The target is a TetR/AcrR family transcriptional regulator C-terminal domain-containing protein from Acinetobacter.

Here is the target sequence: MLEGVIRLESYLTISDEQFEKSFGLPLYDVLKSFGLRYVKFINNREILRWGRLIASAAIKTPNLPERFFAAGPGRGQYMLIALLSQAIAKGELKRCEPQVAADNLTGLWLGFTNLEVKLGVRPALSAQEIENRVEHGINVFMAFYANKNQIN

And here is our starting minibinder: SNIIEILGKIYFFFYFFDTDDKKILKKMLKILKVLKKESKNESKDIQEAIEELIEKVEKRLKR

Folding the sequences together gives this model.
């Protein structure tokens, strides 16, 4: 085992805990903060190159994409599911399957432009475009999922 | 080996949290250089992925 890896994992764990502490903030603010990070991450065209590298490496190591996803990008999905699960438990969202709600919210954020950016048909979203998409997606999401009894 | 798991963690932290903390970036770079040394028997695709991330971390250190 690489001893230097233990130190980085400690720093990464602290960052995850700092993100989880934000769950005590108003739900809209937490969803906006997460959405800005998530959409910025997905909008990064460099992840296409990483996708190609991982897929190519999988030819010789078939479980490699699964291992990479679980250790890396899959954590983003887990964070969103955990955030929504807490909001459901607090009664801020209607009872629902949190995995399905997370899938729907990310779908609202990504829309048509995700494929267009990845294929190079349009430029990557600007910071303002990302903010607008994240806010709009939350508004549409909350129109269905917000627990109206909690909001007067 | 856990080279892939370590690479995935660094990748996610670098791109998702998008840190500019030079102390963290320097530690990422140290670990990536160890991974580069330990990965010489891995596929060329894995070696290329490690090299690319090193270059990205070095570039951000200069930001």
């Amino acid at each position: 085992m690489l001893e230097g890896v233990i130190r980085l994992e400690s720093y990464l764990t602290i960052s995850d805990e700092q993100f989880e502490k934000s769950f005590g903030l108003p739900l809209y603010d937490v969803l906006k903060s997460f959405g800005l990070r998530y959409v910025k991450f997905i909008n990064n065209r460099e992840i296409l190159r990483w996708g190609r590298l991982i897929a190519s490496a999988a030819i010789k190591t078939p479980n490699l994409p699964e291992r990479f996803f679980a250790a890396g990008p899959g954590r983003g999905q887990y964070m969103l599911i955990a955030l929504l699960s807490q909001a459901i438990a607090k009664g801020e969202l209607k009872r629902c399957e949190p995995q399905v709600a997370a899938d729907n919210l990310t779908g609202l954020w990504l829309g048509f432009t995700n494929l267009e950016v990845k294929l190079g048909v349009r430029p990557a979203l600007s910071a303002q475009e990302i903010e607008n998409r994240v806010e709009h997606g939350i508004n549409v999401f909350m129109a269905f999922y917000a627990n109206k009894n909690q909001i007067n | 080996s856990n080279i892939i798991e370590i690479l995935g963690k660094i990748y996610f932290f670098f791109y998702f949290f998008d840190t500019d903390d030079k102390k963290i970036l320097k530690k990422m770079l140290k670990i990536l250089k160890v991974l580069k040394k330990e990965s010489k028997n891995e596929s060329k695709d894995i070696q290329e992925a490690i090299e690319e991330l090193i270059e990205k971390v070095e570039k951000r250190l200069k930001r």

Every structure and binding effect you meet here is inferred by computation, not observed in an experiment.

We begin with p.Lys9Phe, in the binder's first helix, and predicted binding is improved. The lysine makes a salt bridge with target Glu9 and touches Leu12 and Ala71. Phenylalanine gives up that bridge and lies against target Leu8, Glu9, Leu12 and Arg75, so its broader packing seems to repay the loss. This variant becomes the parent, the design we build on and compare against.

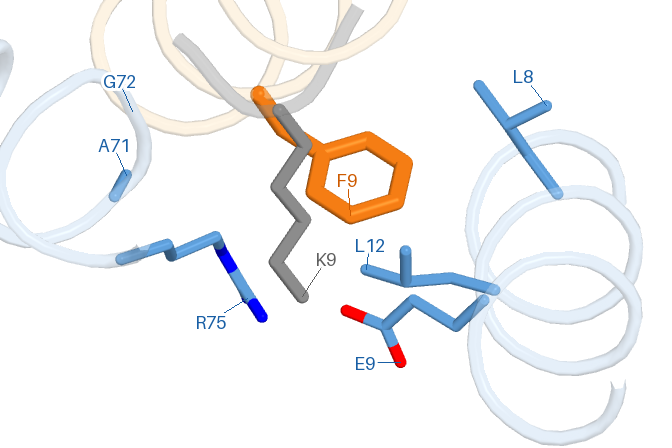
Here is p.Lys9Phe, old side chain in gray and new in orange, with target residues including Leu8, Glu9, Leu12 and Arg75 in blue. In every panel, a dashed line is a polar contact in that particular model; the discussion ignores those that don't recur across predictions.

Next come p.Gly8Ala in the first helix and p.Asp45Glu in the third. Predicted affinity rises. Where glycine only grazes the target, alanine's methyl group rests on target Phe68 and Ala71. Glutamate keeps the hydrogen bond to target Ser56 and the contact with Ala57, and also reaches target Leu53. Both new residues generally suit helices better, so either could be responsible. We carry both forward.

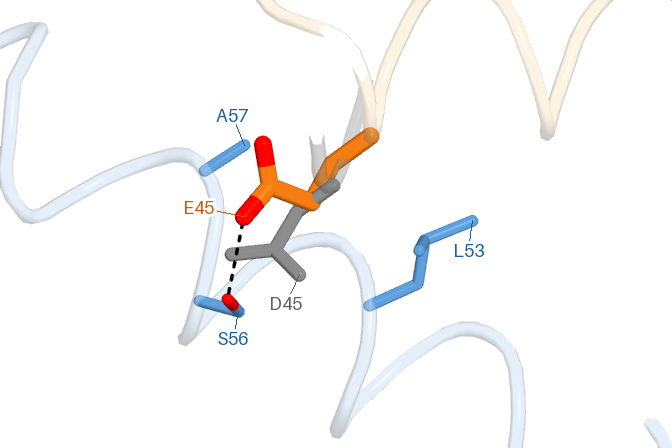
The swap p.Asp45Glu appears beside target Leu53, Ser56 and Ala57.

With p.Leu7Gln and p.Glu38Arg together, predicted binding is sharply reduced. In the parent, binder Leu7 leans on target Trp50, and Glu38, in the binder's second helix, touches target Met1. The variant cannot be placed reliably, so we have no new contacts to read. A polar amide may be a poor partner for the tryptophan, but the arginine could also be at fault. We keep the parent.

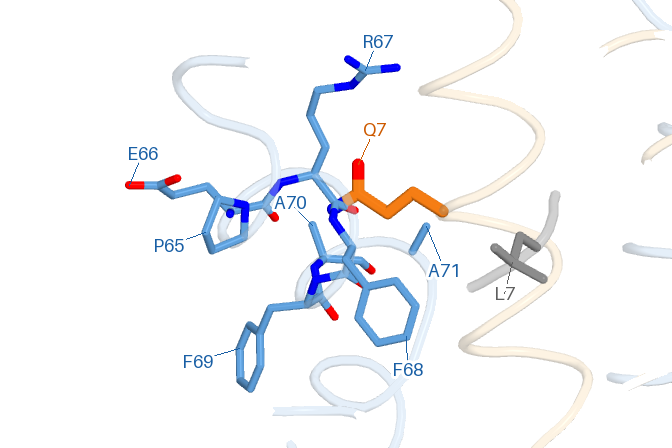
Here p.Leu7Gln is overlaid on the parent's pose, with target residues including Arg67, Phe68 and Ala71.

Now take p.Ile31Asp, in the second helix. The predicted effect is negative. The isoleucine has no consistent target contact in this parent, whereas aspartate touches target Ile6 and hydrogen bonds to target Tyr11. Those gains don't explain the result; perhaps aspartate weakens the binder's own helix or core. Isoleucine stays.

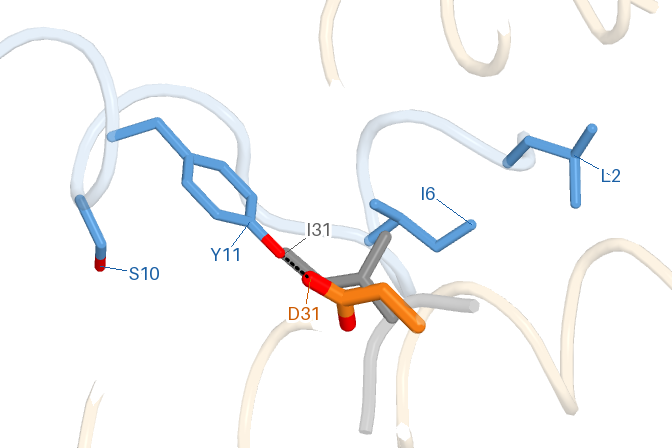
You see p.Ile31Asp with target Leu2, Ile6, Ser10 and Tyr11.

Returning to binder position 9, p.Phe9Arg leaves predicted binding essentially unchanged. The phenylalanine, modelled in this parent against target Tyr11 and Arg75, gives way to an arginine that touches target Ala71 and restores the salt bridge to Glu9. Its positive charge also sits near target Arg75, so attraction and repulsion may roughly cancel. We stay with phenylalanine.

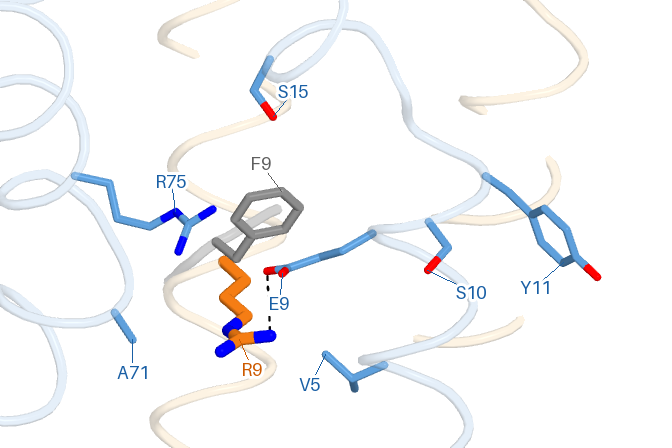
This is p.Phe9Arg among target residues including Glu9, Tyr11, Ala71 and Arg75.

The next variant pairs p.Ile3Val with p.Ile10Leu, both in the first helix, and predicted affinity is higher. Neither residue at position 3 engages the target steadily. At position 10, leucine settles against target Leu8, where the parent's isoleucine has no lasting contact, and elsewhere binder Lys27 gains a hydrogen bond to target Tyr11. Leucine's shape is the tempting explanation, though the swaps are not tested apart. Both enter the parent.

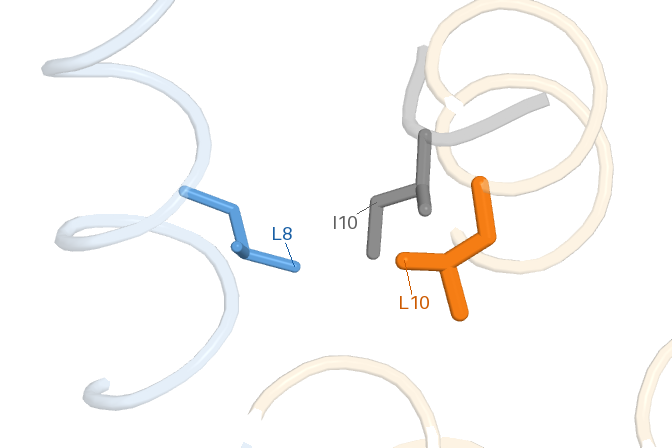
The swap p.Ile10Leu is drawn next to target Leu8.

What about p.Tyr11Ile with p.Leu53Gln? Predicted affinity falls steeply. The binder's Tyr11 nests among target Phe41, Trp50, Phe68 and Pro73, and the smaller isoleucine reaches only Trp50 and Phe68. From the third helix, binder Leu53 also presses on Trp50, which glutamine scarcely brushes. Both swaps thin the packing around the same aromatic patch, a plausible cause, and we keep neither.

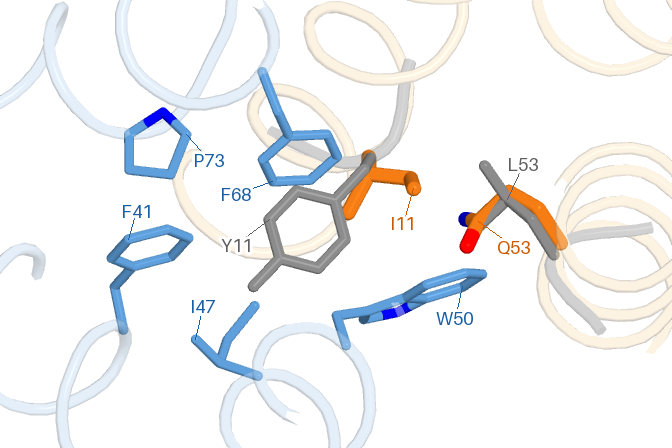
Here are p.Tyr11Ile and p.Leu53Gln with target Phe41, Ile47, Trp50, Phe68 and Pro73.

A single swap in the third helix, p.Ala49Ile, is predicted to impair binding severely. Alanine sits against target Trp50, and isoleucine extends that contact to target Arg49 and Leu53. But binder Ile4 loses target Phe68, and binder Tyr11 loses target Pro73. My reading is that the bulkier side chain acts as a wedge, gaining local contact while disturbing the first helix's fit. We retain alanine.

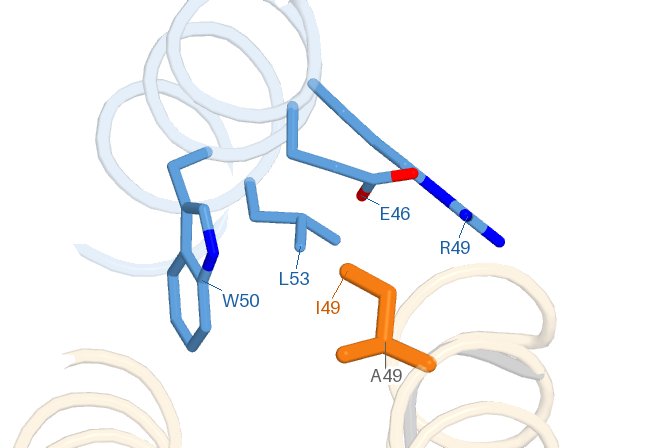
For p.Ala49Ile, the parent is overlaid on the variant's pose, beside target Glu46, Arg49, Trp50 and Leu53.

Combine p.Phe9Met with p.Ile31Leu, and the predicted effect is about neutral. Methionine touches target Ala71 in place of the ring's contacts with Leu8, Glu9, Leu12 and Arg75. Binder Ile31 meets target Gly4, Val5 and Leu8 in the current parent, while leucine finds no regular partner. These particular contacts appear dispensable, unless the swaps offset each other. The parent stands.

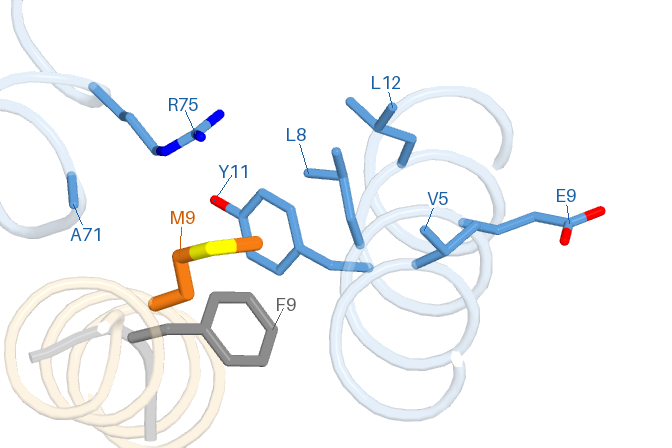
We see p.Phe9Met with target residues including Leu8, Glu9, Leu12, Ala71 and Arg75.

For p.Ile4Val plus p.Tyr15His, both in the first helix, predicted affinity is lower. Valine keeps the isoleucine's contacts with target Leu64, Arg67 and Phe68. Histidine holds on to target Phe41 and Glu46 and adds a hydrogen bond to Asn44, but loses the tyrosine's contact with Trp50. That points toward position 15, although this pair alone cannot settle it. Neither swap is adopted.

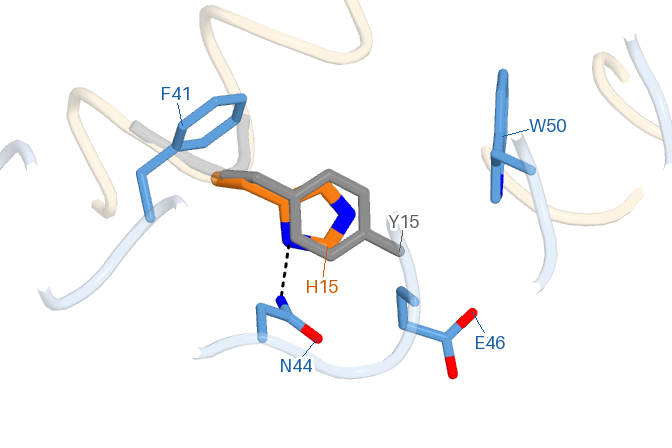
The swap p.Tyr15His is shown with target Phe41, Asn44, Glu46 and Trp50.

Now we put p.Phe13Leu together with p.Leu53Gln, and the predicted effect is strongly negative. Binder Phe13, in the first helix, covers target Leu8 and Leu12, while binder Leu53 meets target Trp50. Neither replacement holds a stable target contact. Both variants containing Gln53 fare badly, which makes it suspect, but each carries another swap that also removes packing. We leave the parent alone.

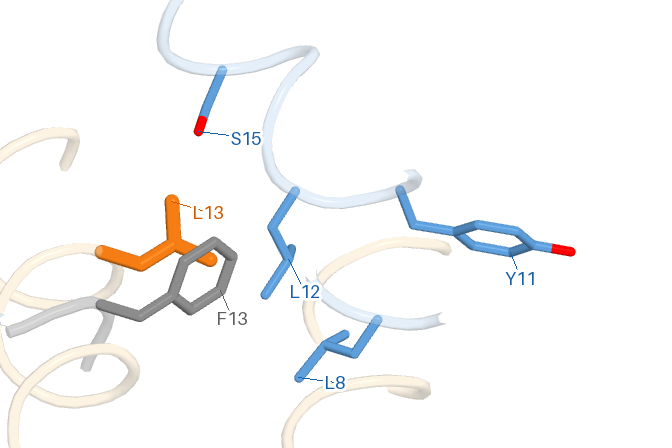
Here is p.Phe13Leu alongside target Leu8, Tyr11, Leu12 and Ser15.

When the first helix takes p.Glu5Lys and p.Phe16Glu, predicted binding is greatly reduced. No trustworthy pose emerges, so we reason from the parent. There, binder Glu5 forms a salt bridge with target Arg67, and binder Phe16 lies among target Arg37, Tyr38, Phe41 and Met79. Lysine would face a like charge, and glutamate would bring a charge into largely nonpolar surroundings. Either could be costly, and both are dropped.

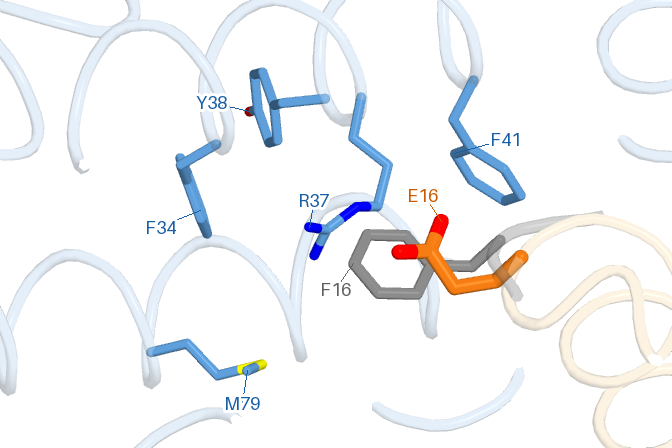
This view shows p.Phe16Glu with target Phe34, Arg37, Tyr38, Phe41 and Met79.

Next is p.Tyr15His on its own, and predicted affinity falls. Again histidine gains the hydrogen bond to target Asn44 and loses Trp50, and binder Glu52 loses its hydrogen bond to that tryptophan too. So this swap is enough to do harm, presumably because the new polar contact cannot replace the larger ring's packing. Tyrosine remains.

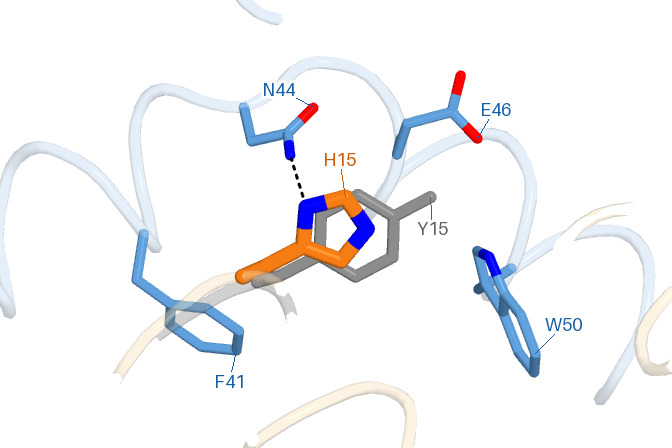
The lone swap p.Tyr15His appears among target Phe41, Asn44, Glu46 and Trp50.

Together, p.Glu5Phe and p.Leu7Met are predicted to impair binding greatly. Phenylalanine still touches target Arg67 and Ala71 but cannot form the salt bridge, while methionine, like leucine, meets target Trp50. The binder shifts on the target, and its Ile4 loses target Arg67 and Phe68. The bridge may help hold the helix in position, though the more flexible methionine could share the blame. We take neither.

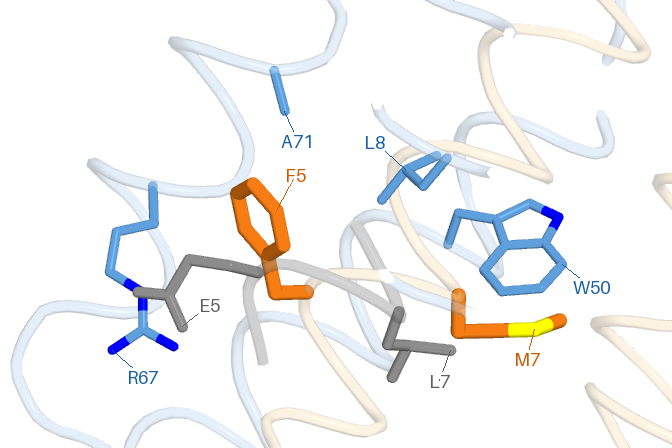
You see p.Glu5Phe and p.Leu7Met with target Leu8, Trp50, Arg67 and Ala71.

With p.Ile4Val alone, predicted binding is practically unchanged. Valine is one carbon smaller yet still reaches target Leu64, Arg67 and Phe68, which apparently suffices. This supports histidine as the source of the loss when the two are paired. With no clear gain, isoleucine stays.

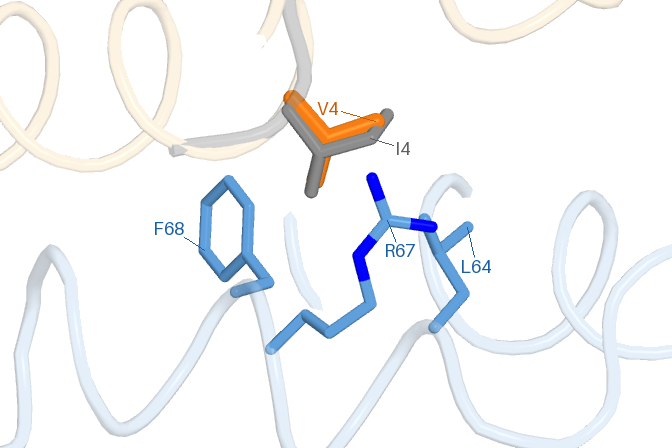
Here p.Ile4Val is drawn with target Leu64, Arg67 and Phe68.

Bring p.Tyr11Ile and p.Ile31Asp together, and predicted affinity is much lower. Isoleucine again misses target Phe41 and Pro73. Aspartate trades contacts with target Gly4, Val5 and Leu8 for target Ile6 and a hydrogen bond to target Tyr11, and binder Leu7 loses target Trp50. Aspartate alone does less harm in an earlier parent, which suggests that removing the binder's tyrosine adds to the damage. Both are set aside.

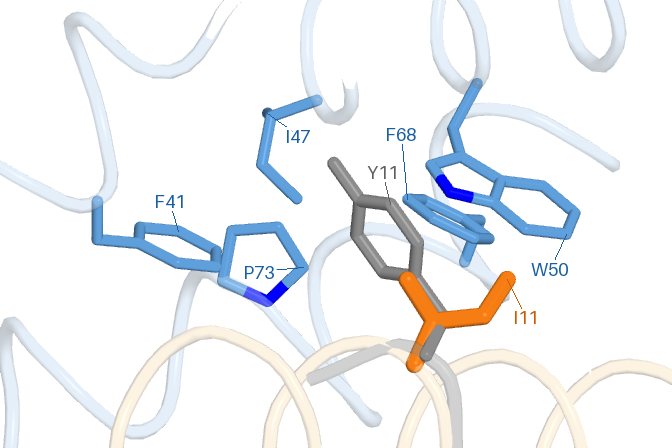
The swap p.Tyr11Ile appears with target Phe41, Ile47, Trp50, Phe68 and Pro73.

Our best design therefore carries p.Ile3Val, p.Gly8Ala, p.Lys9Phe, p.Ile10Leu and p.Asp45Glu. Its predicted binding is greatly improved over the start, and its interface is modelled with confidence.

Here is its sequence: SNVIEILAFLYFFFYFFDTDDKKILKKMLKILKVLKKESKNESKEIQEAIEELIEKVEKRLKR

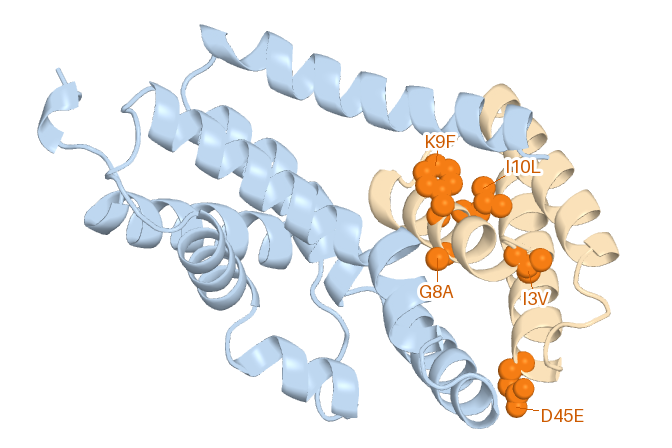
The whole final complex shows the target in pale blue, the binder in pale orange, and side chains changed from the start as orange spheres.

So what does this target want? The predictions favor a first helix rich in large aromatic side chains, with binder Tyr11, Phe12, Tyr15 and Phe16 gathered around target Phe41, although Phe12 is never varied. They favor nonpolar cover for target Trp50, from both tyrosines, binder Leu7 and Leu53, and a small alanine at position 49. Binder Ala8 fits against target Phe68, and binder Leu10 and Phe13 against target Leu8. Among polar contacts, the favored design pairs binder Glu5 with target Arg67 and binder Glu45 with target Ser56. Many of these preferences rest on paired swaps, so hold them loosely.

There is some freedom: binder position 4 accepts valine, position 9 accepts arginine, and methionine at 9 is tolerated together with leucine at 31. The predictions most directly disfavor isoleucine's bulk at 49, histidine at 15 and aspartate at 31. Each of those makes new contacts while predicted affinity falls, so always ask what a swap takes away as well as what it adds.